Q: The target is an acylphosphatase from Rhizobiaceae: MDMVADFTFKGSLVCESFLGFARHRAARLDLQLDIARCDDASARMSVTGAEALVDMFEMACSLGPYDCLITDIERTDRSS

The starting binder is a nanobody, numbered sequentially along its chain: QVQLQESGGGLVQPGGSLRLSCAASGFTIKDDGLYWVRQAPEKGLEWVSTINIIGGYTYYKDSVKGRFTVSRDNAKNTLYLQMNSLKPEDAAQYYCARYGEEDDDPFSPKYRGQGTQVTVSS

Predicted structure:
Amino acid sequence: MDMVADFTFKGSLVCESFLGFARHRAARLDLQLDIARCDDASARMSVTGAEALVDMFEMACSLGPYDCLITDIERTDRSS
Amino acid sequence: QVQLQESGGGLVQPGGSLRLSCAASGFTIKDDGLYWVRQAPEKGLEWVSTINIIGGYTYYKDSVKGRFTVSRDNAKNTLYLQMNSLKPEDAAQYYCARYGEEDDDPFSPKYRGQGTQVTVSS
């Protein structure tokens, strides 16, 4: 059963780099990614898929690309 | 040769504590992102904790927040996971892993150790 997780990634972001990174990881994990917004301080998105894969997506994004610093992640889960 | 070696697992009662170590060789841990995953019997890999290389910021799966602390000692080239208030659901084989951009698969990282077993029983 798929789930939906809403994420806010906070920190110091280069949006082109961070969103590219997030899209790449979602594709490799076969997750649906819907970007809501991104600026220098935060990125909002929704991720749909199997819970274990959504957890791995969160892990990957917590590392982030080398030009982004993630200092906090807010996650809210809901059923898809 | 890049190698990671986990140690510090064992048998503990609920509420107990363990400190896992992940000794790295063949690379410098400050140059890579590092993370802990675990696998219980009949389950897939579960993300536990990440330490960000840039600022040393740490992230945790919700179920372990406040109980587990990830850290690193760059002088010893070693990653640690301090586990407090252990619960039966924490029982698993624990692995540390290196995150790289080009070679790593999040489900099957190229470089991880053999793991160390944590058993929690009353």
């Amino acid at each position: 059963m798929d789930m939906v997780a809403d994420f806010t990634f906070k920190g110091s972001l280069v949006c082109e780099s961070f969103l590219g990174f997030a899209r790449h990881r979602a594709a490799r994990l076969d997750l649906q990614l819907d970007i809501a917004r991104c600026d220098d301080a935060s990125a909002r998105m929704s991720v749909t898929g199997a819970e274990a894969l959504v957890d791995m997506f969160e892990m990957a994004c917590s590392l982030g690309p080398y030009d982004c610093l993630i200092t906090d992640i807010e996650r809210t889960d809901r059923s898809s | 040769q890049v190698q990671l070696q986990e140690s510090g697992g064992g048998l503990v009662q609920p509420g107990g504590s363990l400190r896992l170590s992940c000794a790295a060789s063949g690379f410098t841990i400050k140059d890579d992102g590092l993370y802990w995953v675990r696998q219980a019997p009949e389950k897939g890999l579960e993300w536990v904790s990440t330490i960000n290389i840039i600022g040393g910021y740490t992230y945790y799966k919700d179920s372990v927040k406040g109980r587990f602390t990830v850290s690193r000692d760059n002088a010893k080239n070693t990653l640690y996971l301090q586990m407090n208030s252990l619960k039966p659901e924490d029982a698993a084989q624990y692995y540390c892993a290196r995150y790289g951009e080009e070679d790593d698969d999040p489900f099957s990282p190229k470089y991880r150790g053999q793991g160390t077993q944590v058993t929690v029983s009353s």

Where do they meet?

A: All structures and effects here are computed, with no experimental confirmation. The site spans a largely hydrophobic helical face of the target and the neighboring stretch from Leu69 to Ile73, which the binder's CDR2 covers. CDR3 reaches target Phe21, Leu29, Met56, Met59 and Leu63, while framework Lys61 pairs with target Asp55.

Q: What happens to affinity when the binder takes Tyr57→His and Asp105→Glu?

A: Predicted affinity falls, so the start remains the running best. In CDR2, Tyr57 rests on target Leu69 and Thr71; in CDR3, Asp105 grazes target Arg28. Histidine may cover that patch less well, but the variant has no reliable pose to inspect.

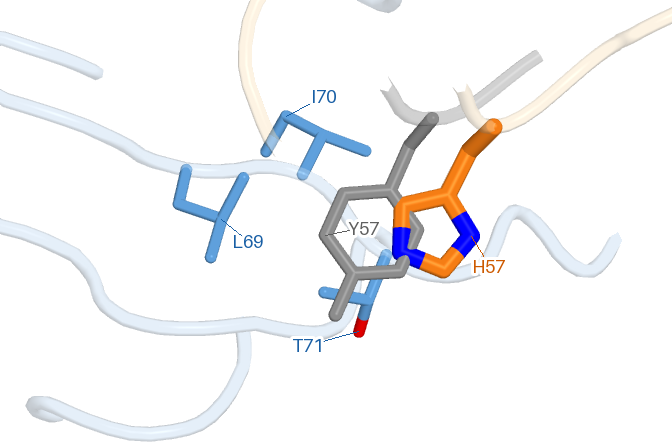
Tyr57→His beside target Leu69, Ile70 and Thr71, with the old side chain gray, the new orange and the target blue. The close-ups each come from a single predicted structure, whose polar contacts are dashed; the text counts only contacts that most of the models share.

Q: Do Tyr57→Glu and Asp104→Gln help or hurt?

A: They hurt in the prediction and are dropped. CDR3's Asp104 only skims target Arg25, while glutamate would replace a ring with a charge beside target Leu69. That may be costly, though the new placement is uncertain.

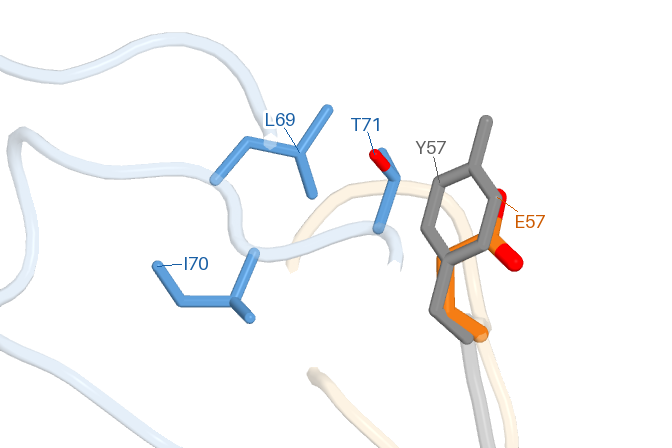
Tyr57→Glu near target Leu69, Ile70 and Thr71.

Q: Do Asn52→Met and Glu101→Tyr make a better or worse binder?

A: A worse one, as modelled, so the start stays. CDR2's Asn52 brushes target Ser62, Leu69 and Ile70, and CDR3's Glu101 brushes target Tyr66. Without a dependable new pose, contacts cannot explain the loss.

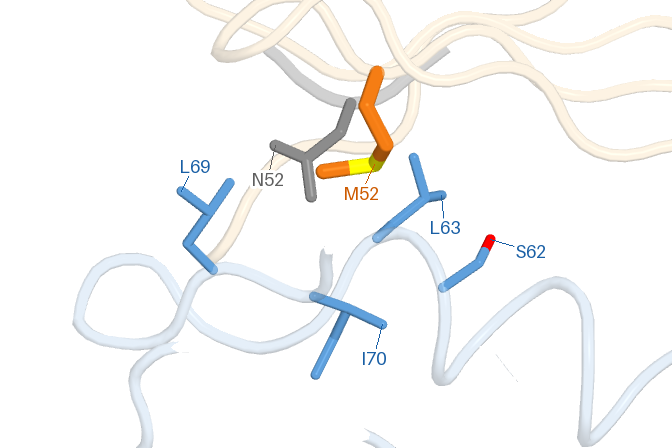
Asn52→Met near target Ser62, Leu63, Leu69 and Ile70.

Q: Imagine changing only Ile53→Ala and Tyr59→Phe, both in CDR2. How would affinity compare?

A: Predicted affinity is far higher, making this the running best. Position 53 has no lasting contact either way. Tyr59 lies against target Ser62, Ile70 and Ile73, hydrogen bonding to the backbone of Ile70 and Thr71. Phe59 gives up those bonds but extends its packing to target Thr71 and Asp72. The ring may seat better without its hydroxyl, although alanine could also contribute.

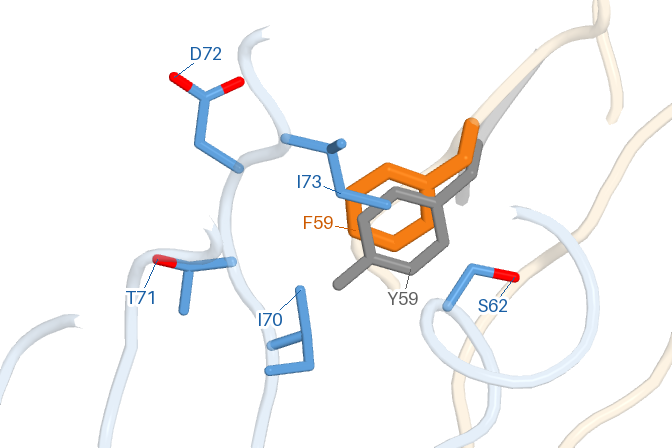
Tyr59→Phe with target Ser62 and Ile70 through Ile73.

Q: Are Phe59→His and Glu102→Tyr tolerated?

A: No, much predicted affinity is lost, and neither is kept. His59 hydrogen bonds to target Glu58 but leaves Ile70, Thr71 and Asp72, perhaps a poor trade. In CDR3, position 102 goes from grazing target Tyr66 to resting on Phe21 and His24.

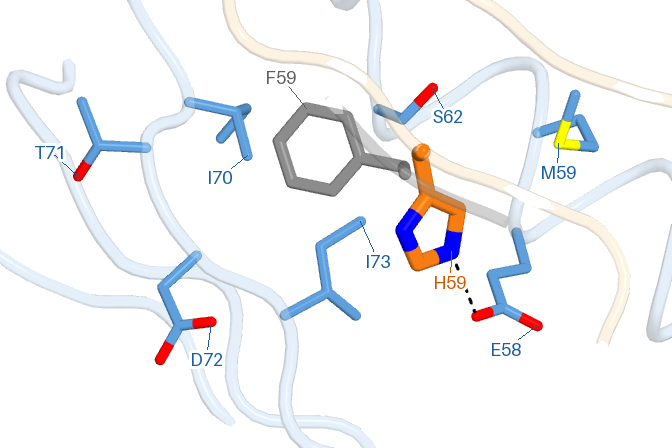
Phe59→His with target Glu58, Ser62 and Ile70 through Ile73.

Q: What do Tyr57→Phe and Phe59→Tyr do to affinity?

A: Computed affinity falls sharply, so the running best stands. Phe57 shifts off target Leu69 to cover Ile70 through Ile73, while Tyr59 bonds to target Glu58 and leaves Ile70 through Asp72. Binder Asn52 loses its bond to the target's Ile70 backbone, suggesting that CDR2 slips.

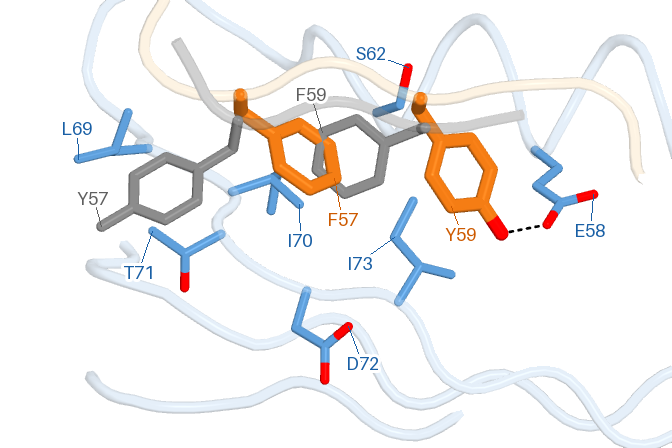
Phe59→Tyr and Tyr57→Phe with target Glu58, Ser62 and Leu69 through Ile73.

Q: Do Phe59→Val and Phe107→Leu help or hurt?

A: They hurt predicted binding badly and are discarded. Val59 reaches only target Ser62 and Ile73. In CDR3, Leu107 retains most of the ring's partners but loses target Met59. Smaller side chains probably fill these surfaces less well, despite a new salt bridge from binder Asp105 to target Arg25.

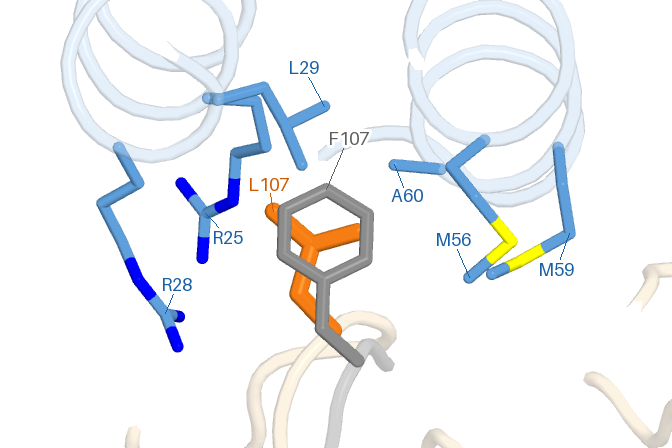
Phe107→Leu among target Arg25, Arg28, Leu29, Met56, Met59 and Ala60.

Q: Is the binder better or worse with Phe59→Asp and Tyr99→Phe?

A: Far worse by prediction, so neither stays. Asp59 loses the ring's packing and sits near target Glu58, where like charges likely repel. In CDR3, Phe99 keeps target Phe21 and Leu63 and adds Ala60.

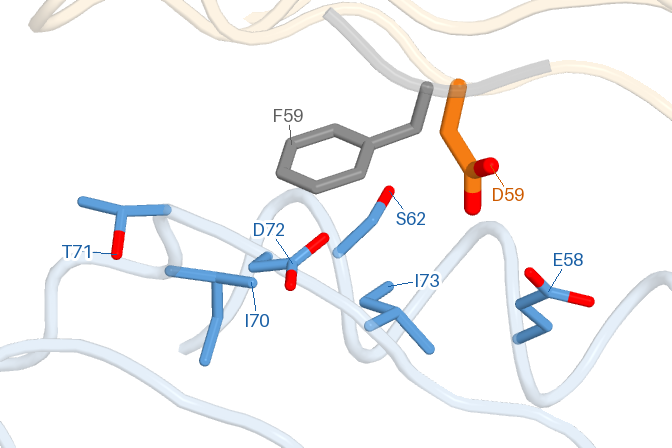
Phe59→Asp with target Glu58, Ser62 and Ile70 through Ile73.

Q: How would a version with Phe59→Leu and Pro106→Asp compare with the running best?

A: Its expected affinity is far lower, and it is set aside. Leu59 meets only target Glu58, so being hydrophobic may not suffice there. CDR3's position 106 exchanges packing against target Met59 and Ala60 for a salt bridge with Arg25.

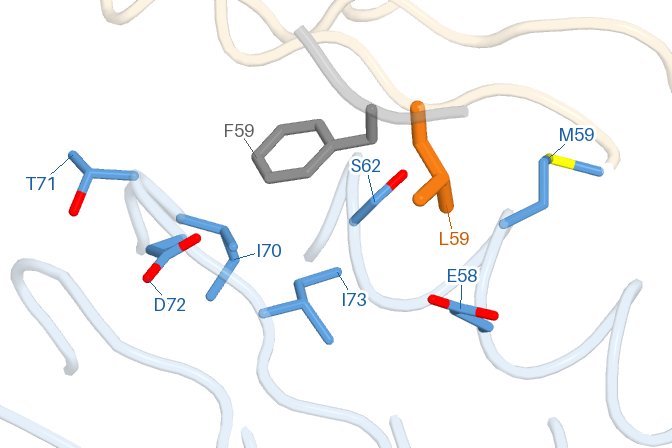
Phe59→Leu with target Glu58, Ser62 and Ile70 through Ile73.

Q: Does the binder tolerate Phe59→Tyr with Tyr99→Phe?

A: No, modelled affinity drops steeply, and both are rejected. Tyr59 bonds to the target's Ile70 backbone but stops packing against Thr71 and Asp72. Phe99 trades target Phe21 for Arg25, Met59 and Ala60. Either mutation could be responsible.

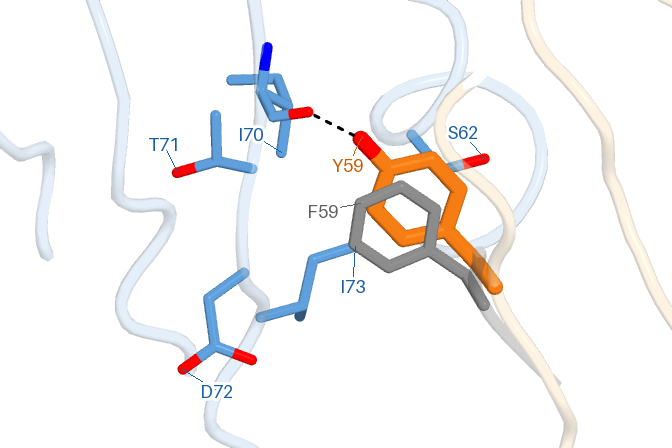
Phe59→Tyr with target Ser62 and Ile70 through Ile73.

Q: What happens to affinity with Gly55→Glu and Glu101→Pro?

A: Predicted affinity rises, and both join the running best. Neither position holds a stable contact beforehand. Now CDR2's Glu55 leans on target Leu69, and binder Asp104 gains a salt bridge with target Arg28. Pro101 makes no lasting contact but may stiffen CDR3; this round cannot separate the two effects.

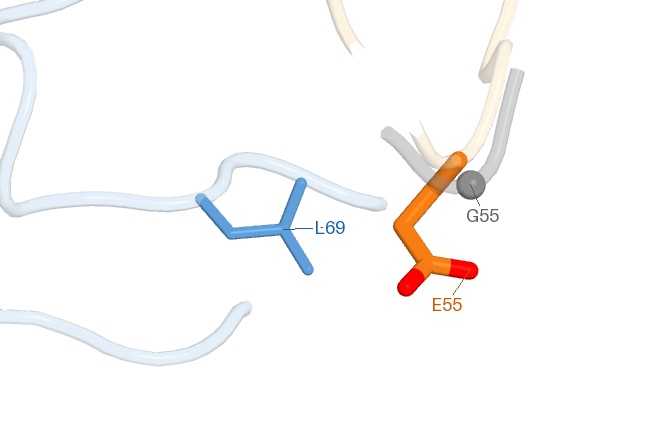
Gly55→Glu beside target Leu69.

Q: Do Lys30→Arg in CDR1 and Thr58→Lys in CDR2 help or hurt?

A: They hurt computed affinity and are dropped. Neither position consistently touches the target before or after, so contacts offer no explanation.

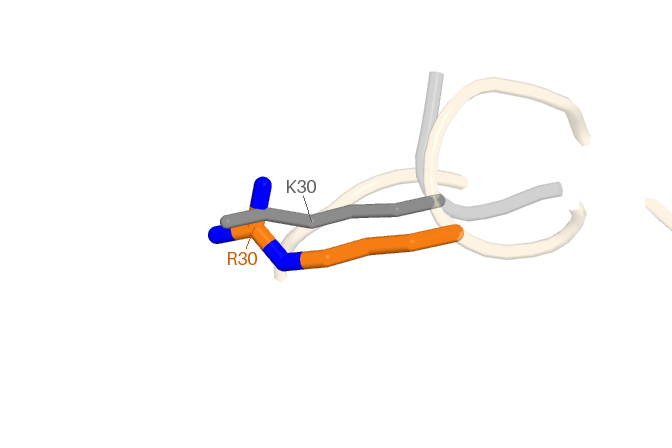
Lys30→Arg, with no target residue near enough to draw.

Q: On this running best, do Tyr57→Phe and Phe59→Tyr make a better or worse binder?

A: A far worse one in the prediction, so neither is adopted. Phe57 preserves the contacts with target Leu69 and Thr71. Tyr59 again exchanges packing against target Thr71 and Asp72 for a bond to the Ile70 backbone. Binder Thr50 also loses target Ser62, and binder Asp104 loses its salt bridge.

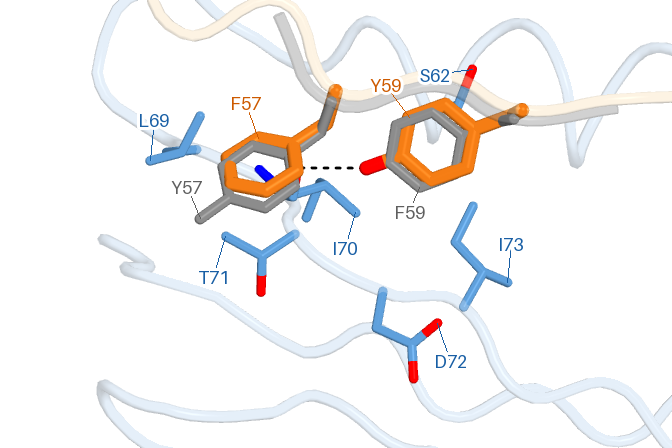
Phe59→Tyr and Tyr57→Phe with target Ser62 and Leu69 through Ile73.

Q: Suppose the pair is Tyr57→Ile and Phe59→Tyr. How does affinity compare?

A: It is predicted to be far below that of the running best, which stays. Ile57 keeps target Thr71 but loses Leu69. Tyr59 bonds to the target backbone at Ile70 and Asp72 yet packs less widely, suggesting that such bonds do not replace a close fit.

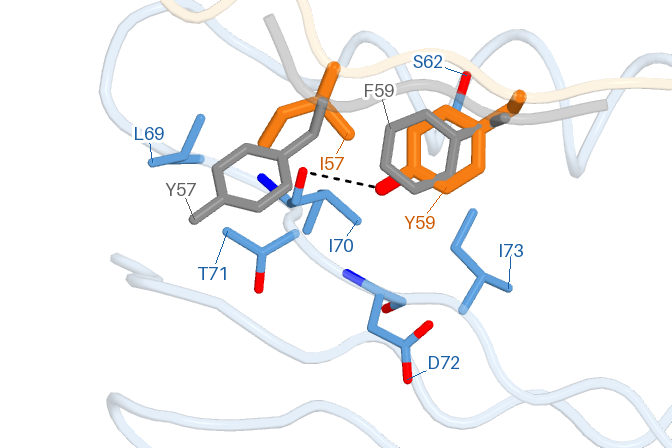
Phe59→Tyr and Tyr57→Ile with target Ser62 and Leu69 through Ile73.

Q: Are Leu34→Ile and Phe59→Arg tolerated?

A: No, the predicted loss is large, and both are discarded. CDR1's position 34 just skims target Leu63 either way. Arg59 retains only target Ser62 and Ile73; a flexible, charged chain seems a poor substitute for the ring.

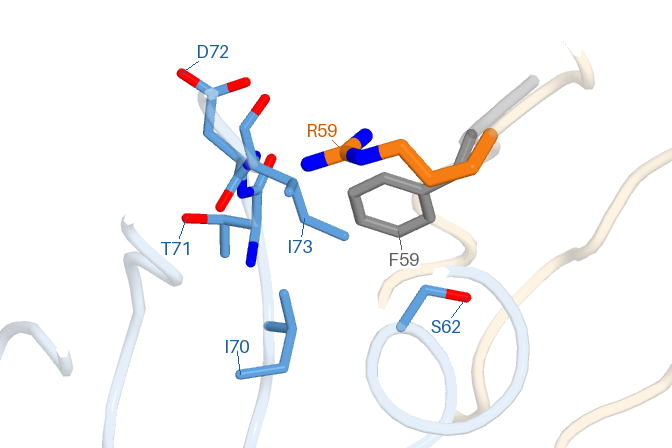
Phe59→Arg with target Ser62 and Ile70 through Ile73.

Q: How does affinity respond to Tyr57→Phe and Gly100→Val?

A: Modelled affinity rises, giving a new running best. Phe57 keeps target Leu69 and Thr71. In CDR3, Val100 brushes target Arg25 and Tyr66, where glycine has no stable contact. Binder Tyr99 trades a hydrogen bond with target Arg25 for one to the Gly64 backbone, and the binder's Pro101 backbone picks up Arg25. Valine may shape the loop, though neither mutation is isolated. The result also points to Tyr59 as the likelier liability in earlier pairings with Phe57.

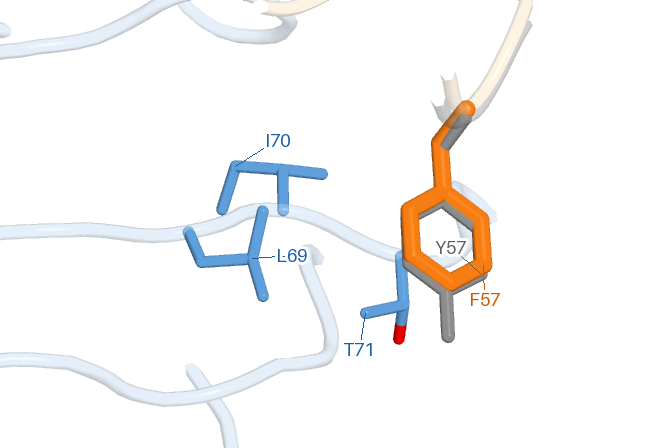
Tyr57→Phe beside target Leu69, Ile70 and Thr71.

Q: Do Thr50→Phe and Tyr99→Phe help or hurt?

A: They hurt predicted binding greatly, and neither is kept. CDR2's Thr50 hydrogen bonds to target Ser62, Tyr99 bonds to the target's Gly64 backbone, and both touch target Leu63. Both hydroxyls disappear, and a ring at 50 may crowd the interface, but there is no trustworthy pose to confirm this.

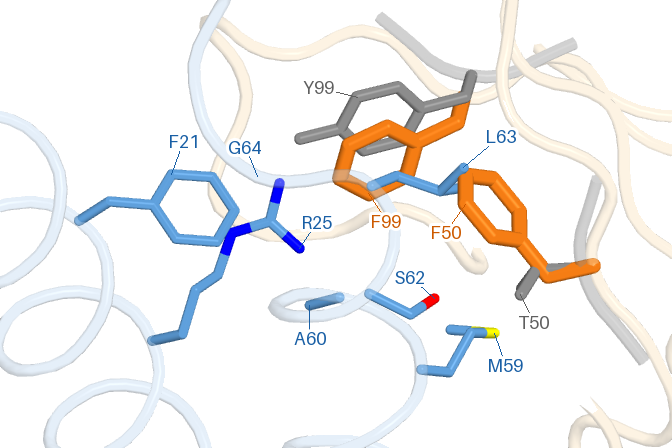
Tyr99→Phe and Thr50→Phe laid onto the earlier design's pose, near target Ser62, Leu63 and Gly64.

Q: Do Gly33→Asn and Phe107→Tyr give a better or worse binder?

A: Far worse, as computed, so the running best holds. In CDR1, Asn33 turns a glancing contact with target Leu63 into packing and a bond to its backbone. Tyr107, however, moves from target Leu29 and Leu53 to Met56 and Met59, and binder Tyr99 and Pro101 lose their newly gained bonds. CDR3 may be displaced.

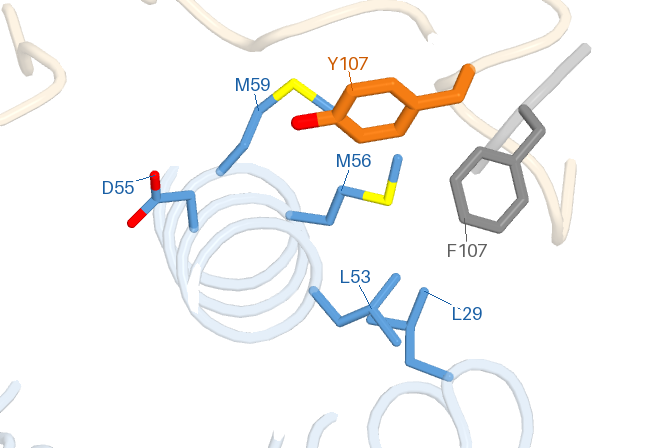
Phe107→Tyr among target Leu29, Leu53, Met56 and Met59.

Q: Picture the running best with only Tyr99→Phe and Asp103→Glu. How would affinity compare?

A: Predicted affinity is lower, and the pair is dropped. Phe99 adds packing against target Phe21, Arg25 and Ala60 but cannot bond to Gly64. CDR3's position 103 loses its backbone bond to target Arg25, and binder Asp104 loses packing against target His24 and Arg25. The added contacts apparently do not compensate.

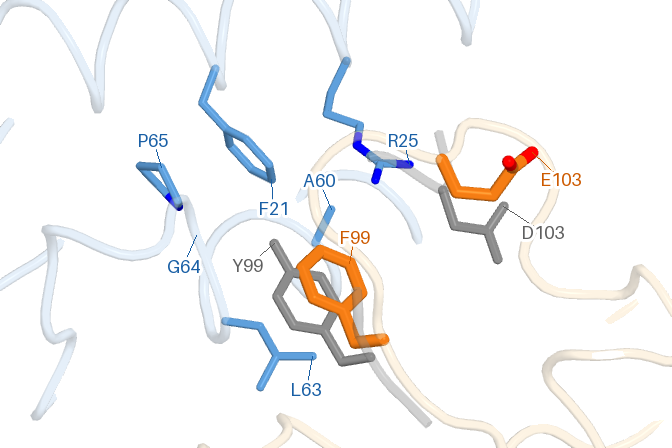
Tyr99→Phe and Asp103→Glu with target Phe21, Arg25, Ala60, Leu63 and Gly64.

Q: Which design is best overall?

A: The one carrying Ile53→Ala, Gly55→Glu, Tyr57→Phe, Tyr59→Phe, Gly100→Val and Glu101→Pro. It is predicted to bind far better than the start, with a confidently modelled interface: QVQLQESGGGLVQPGGSLRLSCAASGFTIKDDGLYWVRQAPEKGLEWVSTINAIEGFTFYKDSVKGRFTVSRDNAKNTLYLQMNSLKPEDAAQYYCARYVPEDDDPFSPKYRGQGTQVTVSS

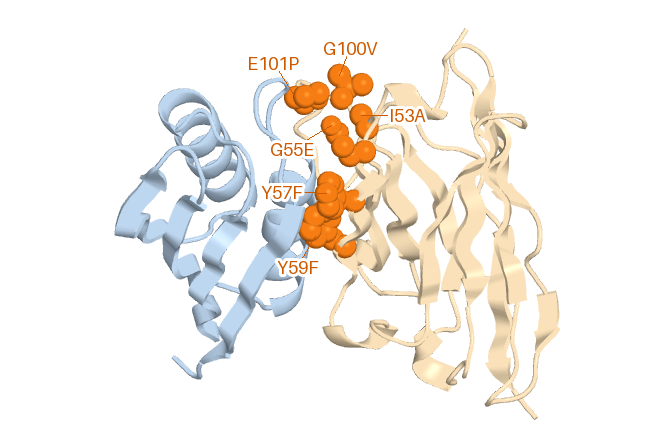
The whole final complex, target pale blue and binder pale orange, with side chains that differ from the start as orange spheres.

Q: What does this target want from a binder?

A: The predictions most consistently favor phenylalanine at binder position 59, spread across target Ser62 and Ile70 through Ile73. Every variant replacing it, even with tyrosine, fares far worse, although each carries a second mutation. Nearby, they favor phenylalanine or tyrosine at 57 over target Leu69 and Thr71, with Glu55 alongside.

Against the helices, the favored design keeps Thr50 and Tyr99 for hydrogen bonds to target Ser62 and Gly64, Tyr35 and Trp47 around target Met59, and Phe107 on target Leu29 and Leu53. Binder Lys61 and Asp104 complement the charges of target Asp55 and Arg28, while Val100 and Pro101 may hold CDR3 in shape.

The predictions argue against shrinking the binder's rings at 57, 59 and 107, placing an acid beside target Glu58, or stripping the hydroxyls from binder positions 50 and 99. They also disfavor giving up aromatic packing for a new hydrogen bond.